Single substitutions in a minibinder against an HTH marR-type domain-containing protein

The target was an HTH marR-type domain-containing protein.

Target sequence: MSRTKARAALLLELEDAMRRSSAQGVLYGQTVANVAGIANSDLECMDILYLEGRVTAGRLAEVTGLTTGAITGVVDRLEKAGLVRRERDEKDRRKVFIAVVPEAIAKLGQFYVPMQQAMEKVFGAYSDEELRLLLRFANEAYKGVLTATEALKGVLDTPPEKRPELKLKKRPRRS

Starting binder sequence: SLESVLYYANQAIDEIEKAAKVKRNYHPDDEEKGAEIRRHLREAEEYVRKAREAAGSEGIVFRYQERAIRMVREEAFGNE

Here is the predicted structure of the unmutated complex.
């Protein structure tokens, strides 16, 4: 097999493996939401609040892609459940921050214990040097996905008459 | 075992909840409530340590409980 064909085959295997892992990660998050008894959007918002600290509803809408009305619904549910609180800015009383309460943060962690234990076994098979390579790859892949996401969003910003048509094929008829 | 790790993590969560409950009515002059909050936070830290021992790792998951403990301590006492 030529060097070019061998590389192409390897890249296809890598892409398939990454796609399977990414898809399974999404399914794991859905399972967390189900076990925790909250909507997927609720969990997404709590994850953002954990990662960024307190933020405005506008920031939550920006990151999640949800409407402001949907975010208000999420925050209302989470506040009623005692998982978040609204904090008013003393300098600008119109500015309201949303923060996860400490006990909710602690509860989130328990849902990832099974993942941590599974991944510990996986990482344990690698040397520190190999783990450094995987870390470099993971960081660069994250940037690559962000770039691709922004490019796809650019299609939505194109005026409707100039947009490329994006459609899925109909299922073939059974014969 | 996963069961042991989850048990200790849940015990830490329980102690964090107790500390947060006392904190809701805490004023800095109240030495008795201050001591109660600190007692629950120390118990939570001990359960996190036990969870780590049961897991055999430093795992990122225990950062959730550690962050929650720090938040309660900072909200009650400032940056000690």

All structures and binding effects described here were predicted computationally, and none was measured in an experiment.

Round 1 tested G56H in a binder loop, where the glycine only grazed target E120. The predicted stability of the complex was essentially unchanged, and the parent sequence was kept. The histidine found no steady partner. Elsewhere, binder I60 and V61 gained contacts with target F123 and Q117, respectively, while binder Q65 lost its hold on target A106.

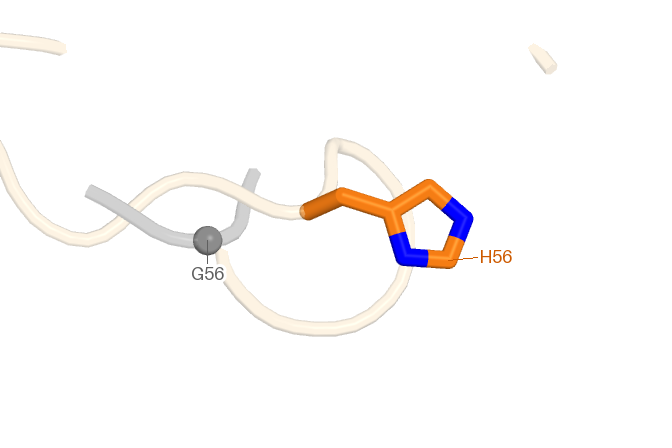
Binder substitution G56H, with the old side chain in gray and the new one in orange; target residues, blue in close-ups, are too distant to appear here. Only one of the repeated predictions is pictured each time, with dashes for its possible hydrogen bonds; a bond that most other predictions lack is treated as absent in the text.

In round 2, F62G removed an aromatic side chain from the same loop, where it had made only marginal contact with target Q116. The substitution was predicted to stabilize the complex greatly, and this variant became the parent sequence. G62 itself scarcely met Q116, but the backbones of binder E58 and I60 gained hydrogen bonds to target E120, and I60 settled against target Q116. Glycine tolerates backbone angles that other residues disfavor, which may have let the loop fit the target helix more closely.

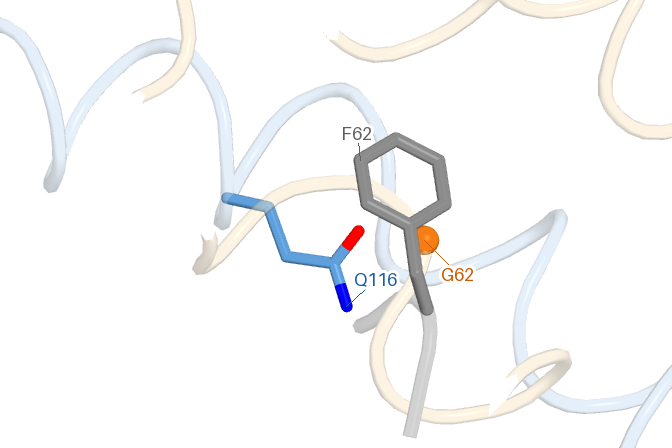
Binder substitution F62G beside target Q116.

Round 3 introduced E17V in binder helix 1, replacing a glutamate that formed a salt bridge with target K107. This was predicted to stabilize the complex and was carried forward. The salt bridge disappeared, and binder V17 and A20 both came to rest against target E103. Exposed salt bridges often contribute little, and removing a negative charge near E103 may have eased the approach of the helix.

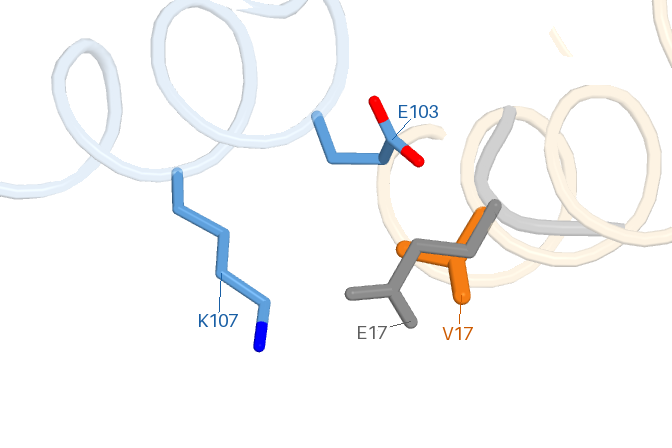
Binder substitution E17V with target E103 and K107.

Round 4 examined A68L in binder helix 3, where the alanine sat against target P102, I105 and A106. A large destabilization of the complex was predicted, so the alanine was retained. The variant could not be placed reliably on the target, leaving its contacts unknown. Leucine was probably too large for the space occupied by the alanine methyl group.

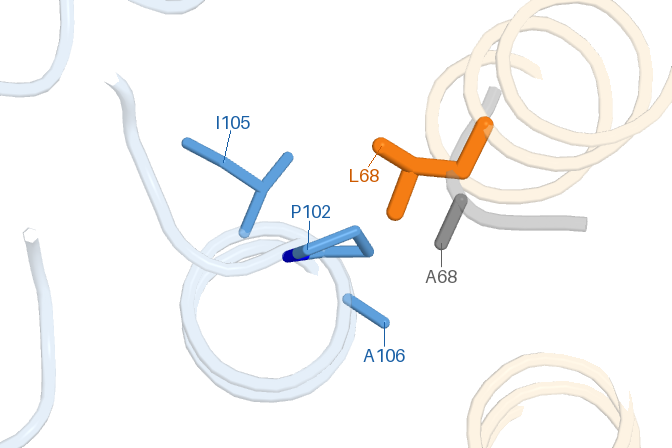
Binder substitution A68L with target P102, I105 and A106.

In round 5, I60M altered a loop residue that lay against target Q116, E120 and F123 and hydrogen-bonded to E120 through its backbone. Predicted stability stayed about the same, and the substitution was not adopted. Methionine kept those partners, reached target M119 and added a backbone hydrogen bond to Q116. Binder A55 also met target Q117, but binder V61 lost contact with Q116, possibly offsetting the gains.

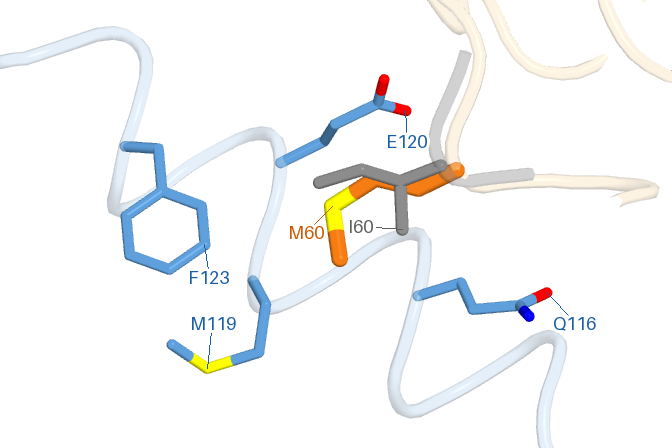
Binder substitution I60M with target Q116, M119, E120 and F123.

Round 6 made the substitution A9V in helix 1, at an alanine with no persistent target contact. Valine was predicted to stabilize the complex and joined F62G and E17V in the parent sequence. It nestled against target Q110 and V113, with no contact changes elsewhere. The larger nonpolar side chain most likely filled a gap that alanine could not span.

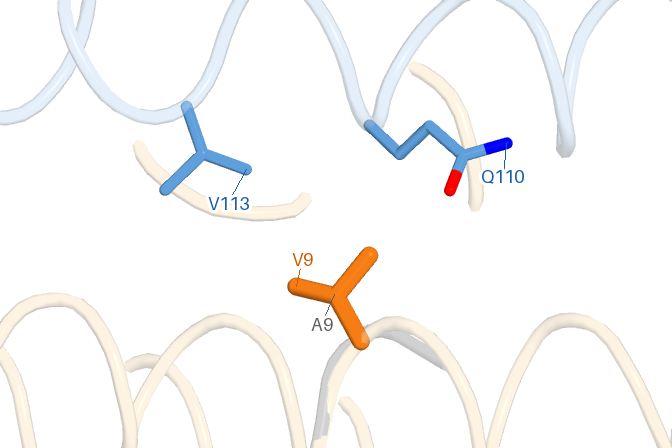
Binder substitution A9V with target Q110 and V113.

Round 7 tested R63M in helix 3, where the arginine only brushed target Y50 and Q116. The change was predicted to be neutral, and the parent sequence stood. Methionine was equally peripheral, suggesting that the positive charge mattered little. Binder V17 and A20 lost contact with target E103 at no evident cost.

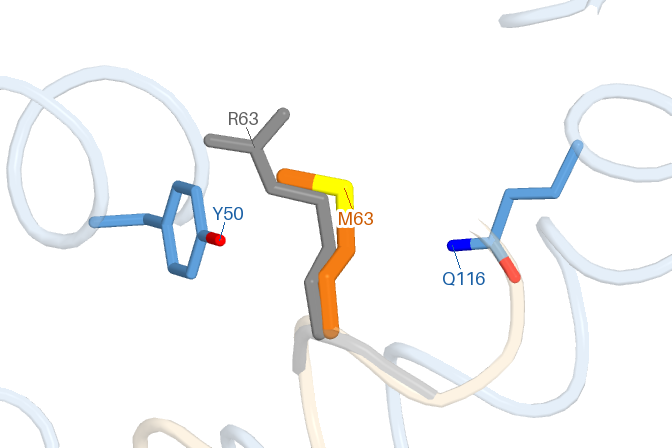
Binder substitution R63M with target Y50 and Q116.

In round 8, Q65V replaced a helix 3 glutamine that lay against target A106 and hydrogen-bonded to its backbone. The substitution was predicted to destabilize the complex strongly and was discarded. Valine hardly reached A106. Binder V5, V9 and I16 lost contacts with target Q117, V113 and A106, respectively, although binder L2 and V61 gained others. A short, branched side chain with no hydrogen-bonding group may have changed how both helices were seated. The lost bond alone may not explain the result, since it also vanished in round 1.

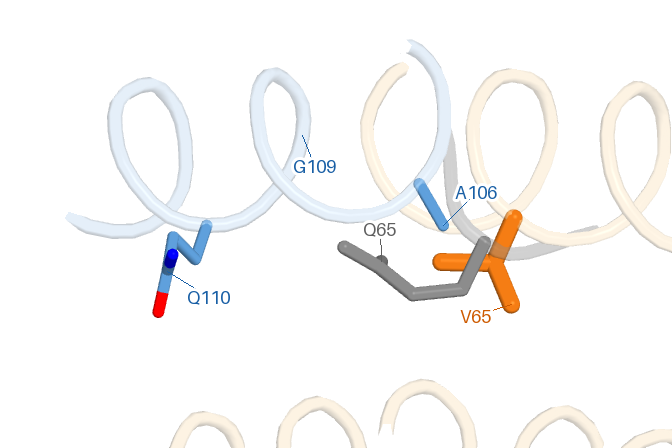
Binder substitution Q65V with target A106, G109 and Q110.

Round 9 introduced R67P in helix 3, where the arginine leaned on target Y50 and hydrogen-bonded to its backbone. The complex was predicted to be greatly destabilized, and arginine was kept. Proline made only glancing contact with Y50. Binder V9 and I13 parted from target Q110, and binder V17 from target E103, while binder S57 gained packing against target E120. Besides removing the hydrogen bond, proline probably distorted the helix.

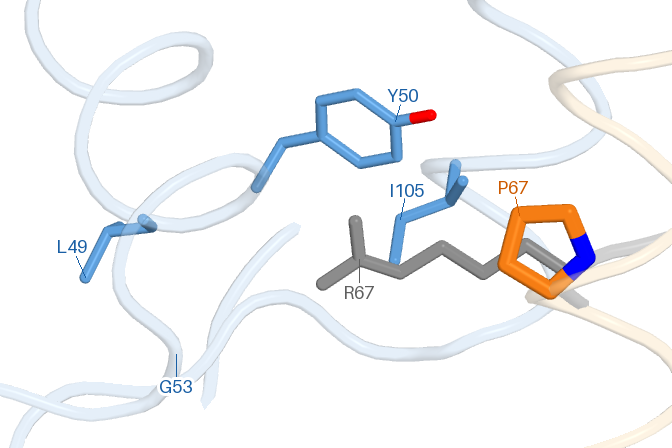
Binder substitution R67P with target L49, Y50, G53 and I105.

Round 10 examined M71E, at a helix 3 methionine that covered target P102 and I105. No appreciable change in stability was predicted, and the parent sequence was retained. Glutamate kept the P102 contact but lost I105, and helix 1 of the binder lost contacts with target Q110 and E103. The position may be exposed enough for a charged group to remain in water.

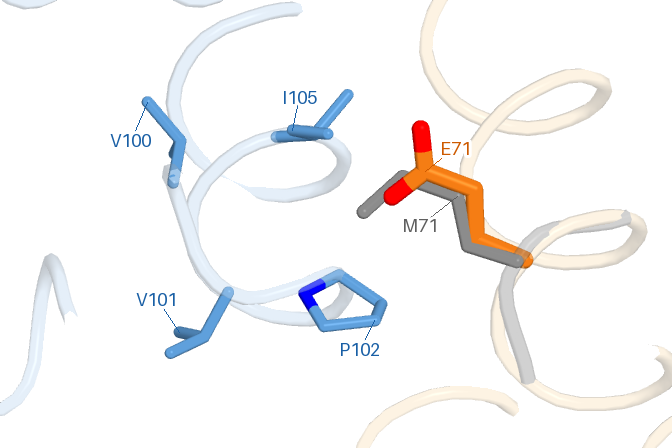
Binder substitution M71E with target V100, V101, P102 and I105.

Round 11 returned to the loop with I60F, replacing the isoleucine that contacted target Q116, E120 and F123. This variant was predicted to be about as stable in complex as the parent sequence and was set aside. Like methionine, phenylalanine also reached target M119, but its backbone hydrogen bond moved from E120 to Q116. Binder A55 gained contact with target Q117, while binder V5 and V61 lost contacts. The site appeared to accept several large hydrophobic side chains equally well.

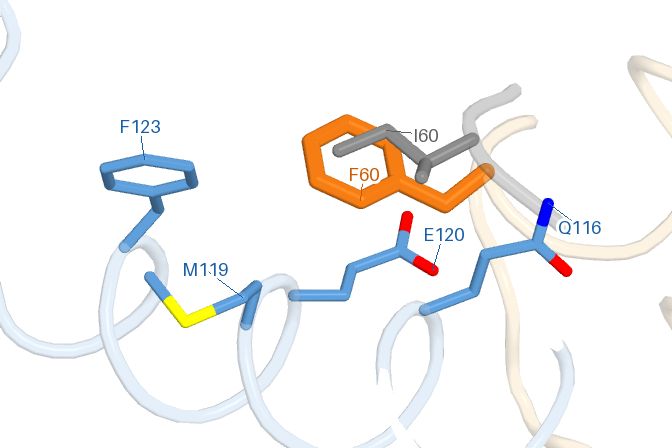
Binder substitution I60F with target Q116, M119, E120 and F123.

In round 12, N10H changed a helix 1 asparagine that scarcely reached target Q110. The prediction showed little effect on stability, so the asparagine stayed. Histidine lay against Q110 and hydrogen-bonded to it, but binder I13 lost its own contact with that residue, among other shifts. The new interactions may simply have replaced existing ones.

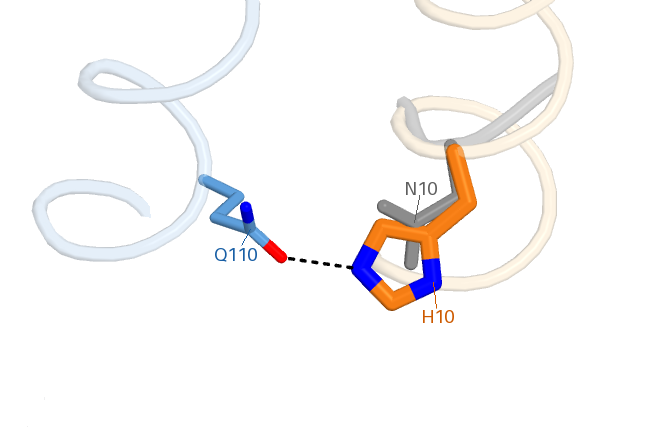
Binder substitution N10H beside target Q110.

Round 13 tested R63K, at the helix 3 arginine that skirted target Y50 and Q116. Lysine was predicted neither to stabilize nor to destabilize the complex and was not carried forward. It kept only a faint contact with Q116 and altered nothing elsewhere, consistent with a position at the rim of the interface.

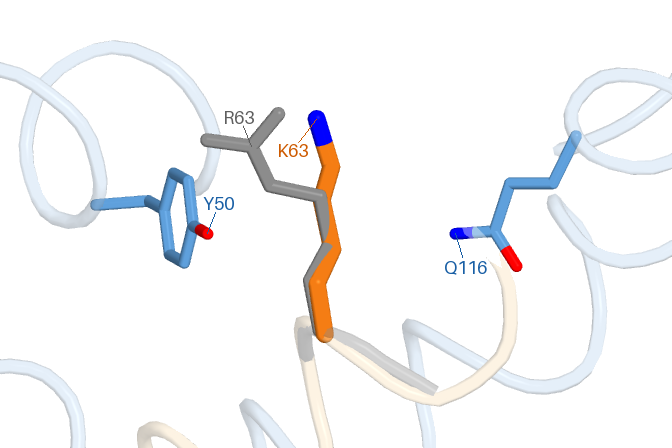
Binder substitution R63K with target Y50 and Q116.

Round 14 introduced A68W, at the helix 3 alanine facing target P102, I105 and A106. Tryptophan was predicted to destabilize the complex severely, and the parent sequence was kept. As with leucine, no dependable binding arrangement emerged. Together, the two variants suggested that helix 3 approached the target too closely here to accommodate a bulky side chain.

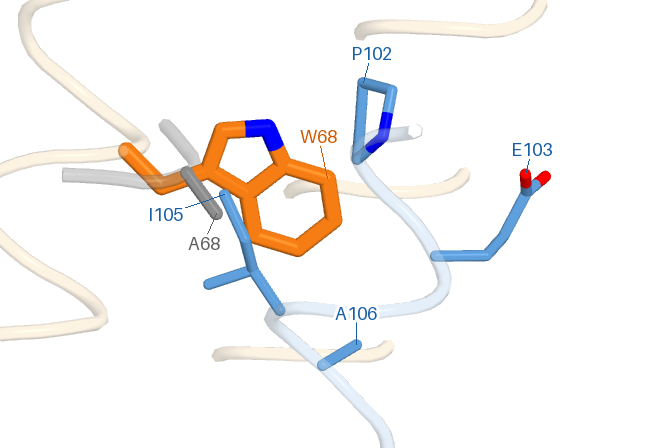
Binder substitution A68W with target P102, E103, I105 and A106.

In round 15, R24Y replaced a helix 1 arginine in slight contact with target E103. Modelled stability hardly moved, and the substitution was not retained. Tyrosine rested on E103 and hydrogen-bonded to it, and binder E75 met target P102. Binder V17 and A20 lost E103, however, so the gains and losses may have cancelled.

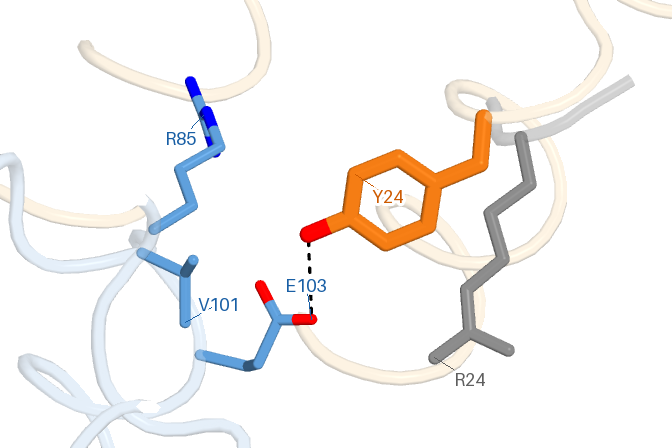
Binder substitution R24Y with target R85, V101 and E103.

Round 16 examined R63W, again at the arginine lying loosely beside target Y50 and Q116. This substitution was predicted to destabilize the complex and was dropped. Tryptophan only grazed Q116, while binder V17 and A20 lost target E103 and binder V61 lost target Q116. Each loss had also occurred in neutral variants, so the contacts did not clearly explain the result. A large, rigid ring may have fitted less easily than the flexible chains of arginine, methionine and lysine.

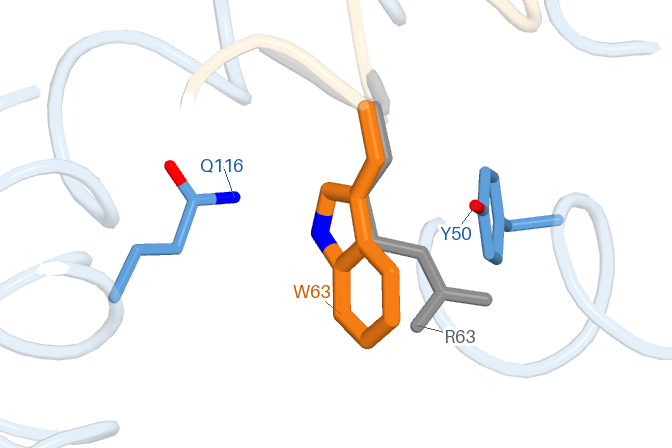
Binder substitution R63W with target Y50 and Q116.

Round 17 tested L2Y at the start of helix 1, where leucine contacted target P114. The predicted effect on stability was negligible, and leucine was kept. Tyrosine spanned target V113 and P114, but binder L6, V9 and V17 lost contacts with target V113, Q110 and E103, respectively. The ring seemed to redistribute the packing without improving it.

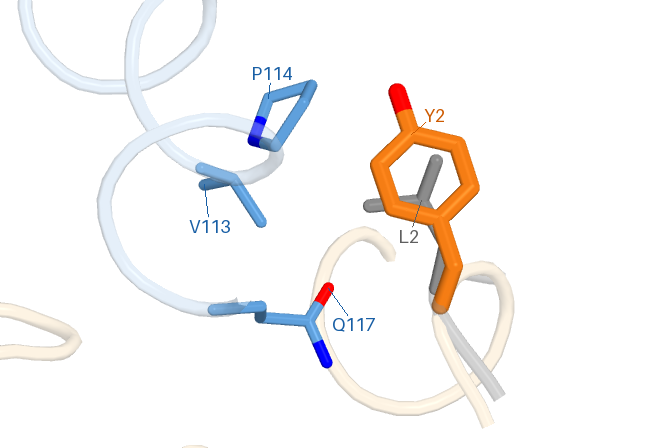
Binder substitution L2Y with target V113, P114 and Q117.

The best design overall combined F62G, E17V and A9V. It was predicted to form a far more stable complex than the starting binder, and its interface was modelled with confidence.

Final binder sequence: SLESVLYYVNQAIDEIVKAAKVKRNYHPDDEEKGAEIRRHLREAEEYVRKAREAAGSEGIVGRYQERAIRMVREEAFGNE

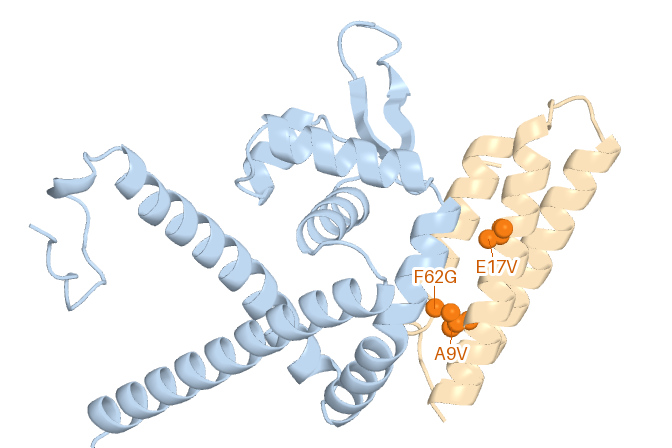
The final complex, with the target in pale blue, the binder in pale orange and the side chains that differ from the start as orange spheres.

Overall, the predictions favored a binder that laid a nonpolar face along the target's helical surface from P102 to F123. On binder helix 1, that face comprised L2, V5, L6, V9, I13, I16, V17 and A20, with valine preferred to alanine at position 9 and to glutamate at position 17. In the binder loop, they favored glycine over phenylalanine at position 62, with residues 57 to 60 hydrogen-bonding to target E120, mostly through the backbone. Isoleucine, methionine and phenylalanine served comparably at position 60.

On binder helix 3, the predictions favored a small residue at position 68 and retention of Q65 and R67, whose long polar side chains reached the target backbone at A106 and Y50. Binder Y64, V72 and E75 also lined the interface, the last pairing with target R85, but were not varied. Binder positions 2, 10, 24 and 71 tolerated the replacements tried, and extra contacts alone did not ensure a predicted gain. The changes to avoid, according to the predictions, were bulk at position 68, valine at 65, proline at 67 and, less severely, tryptophan at 63.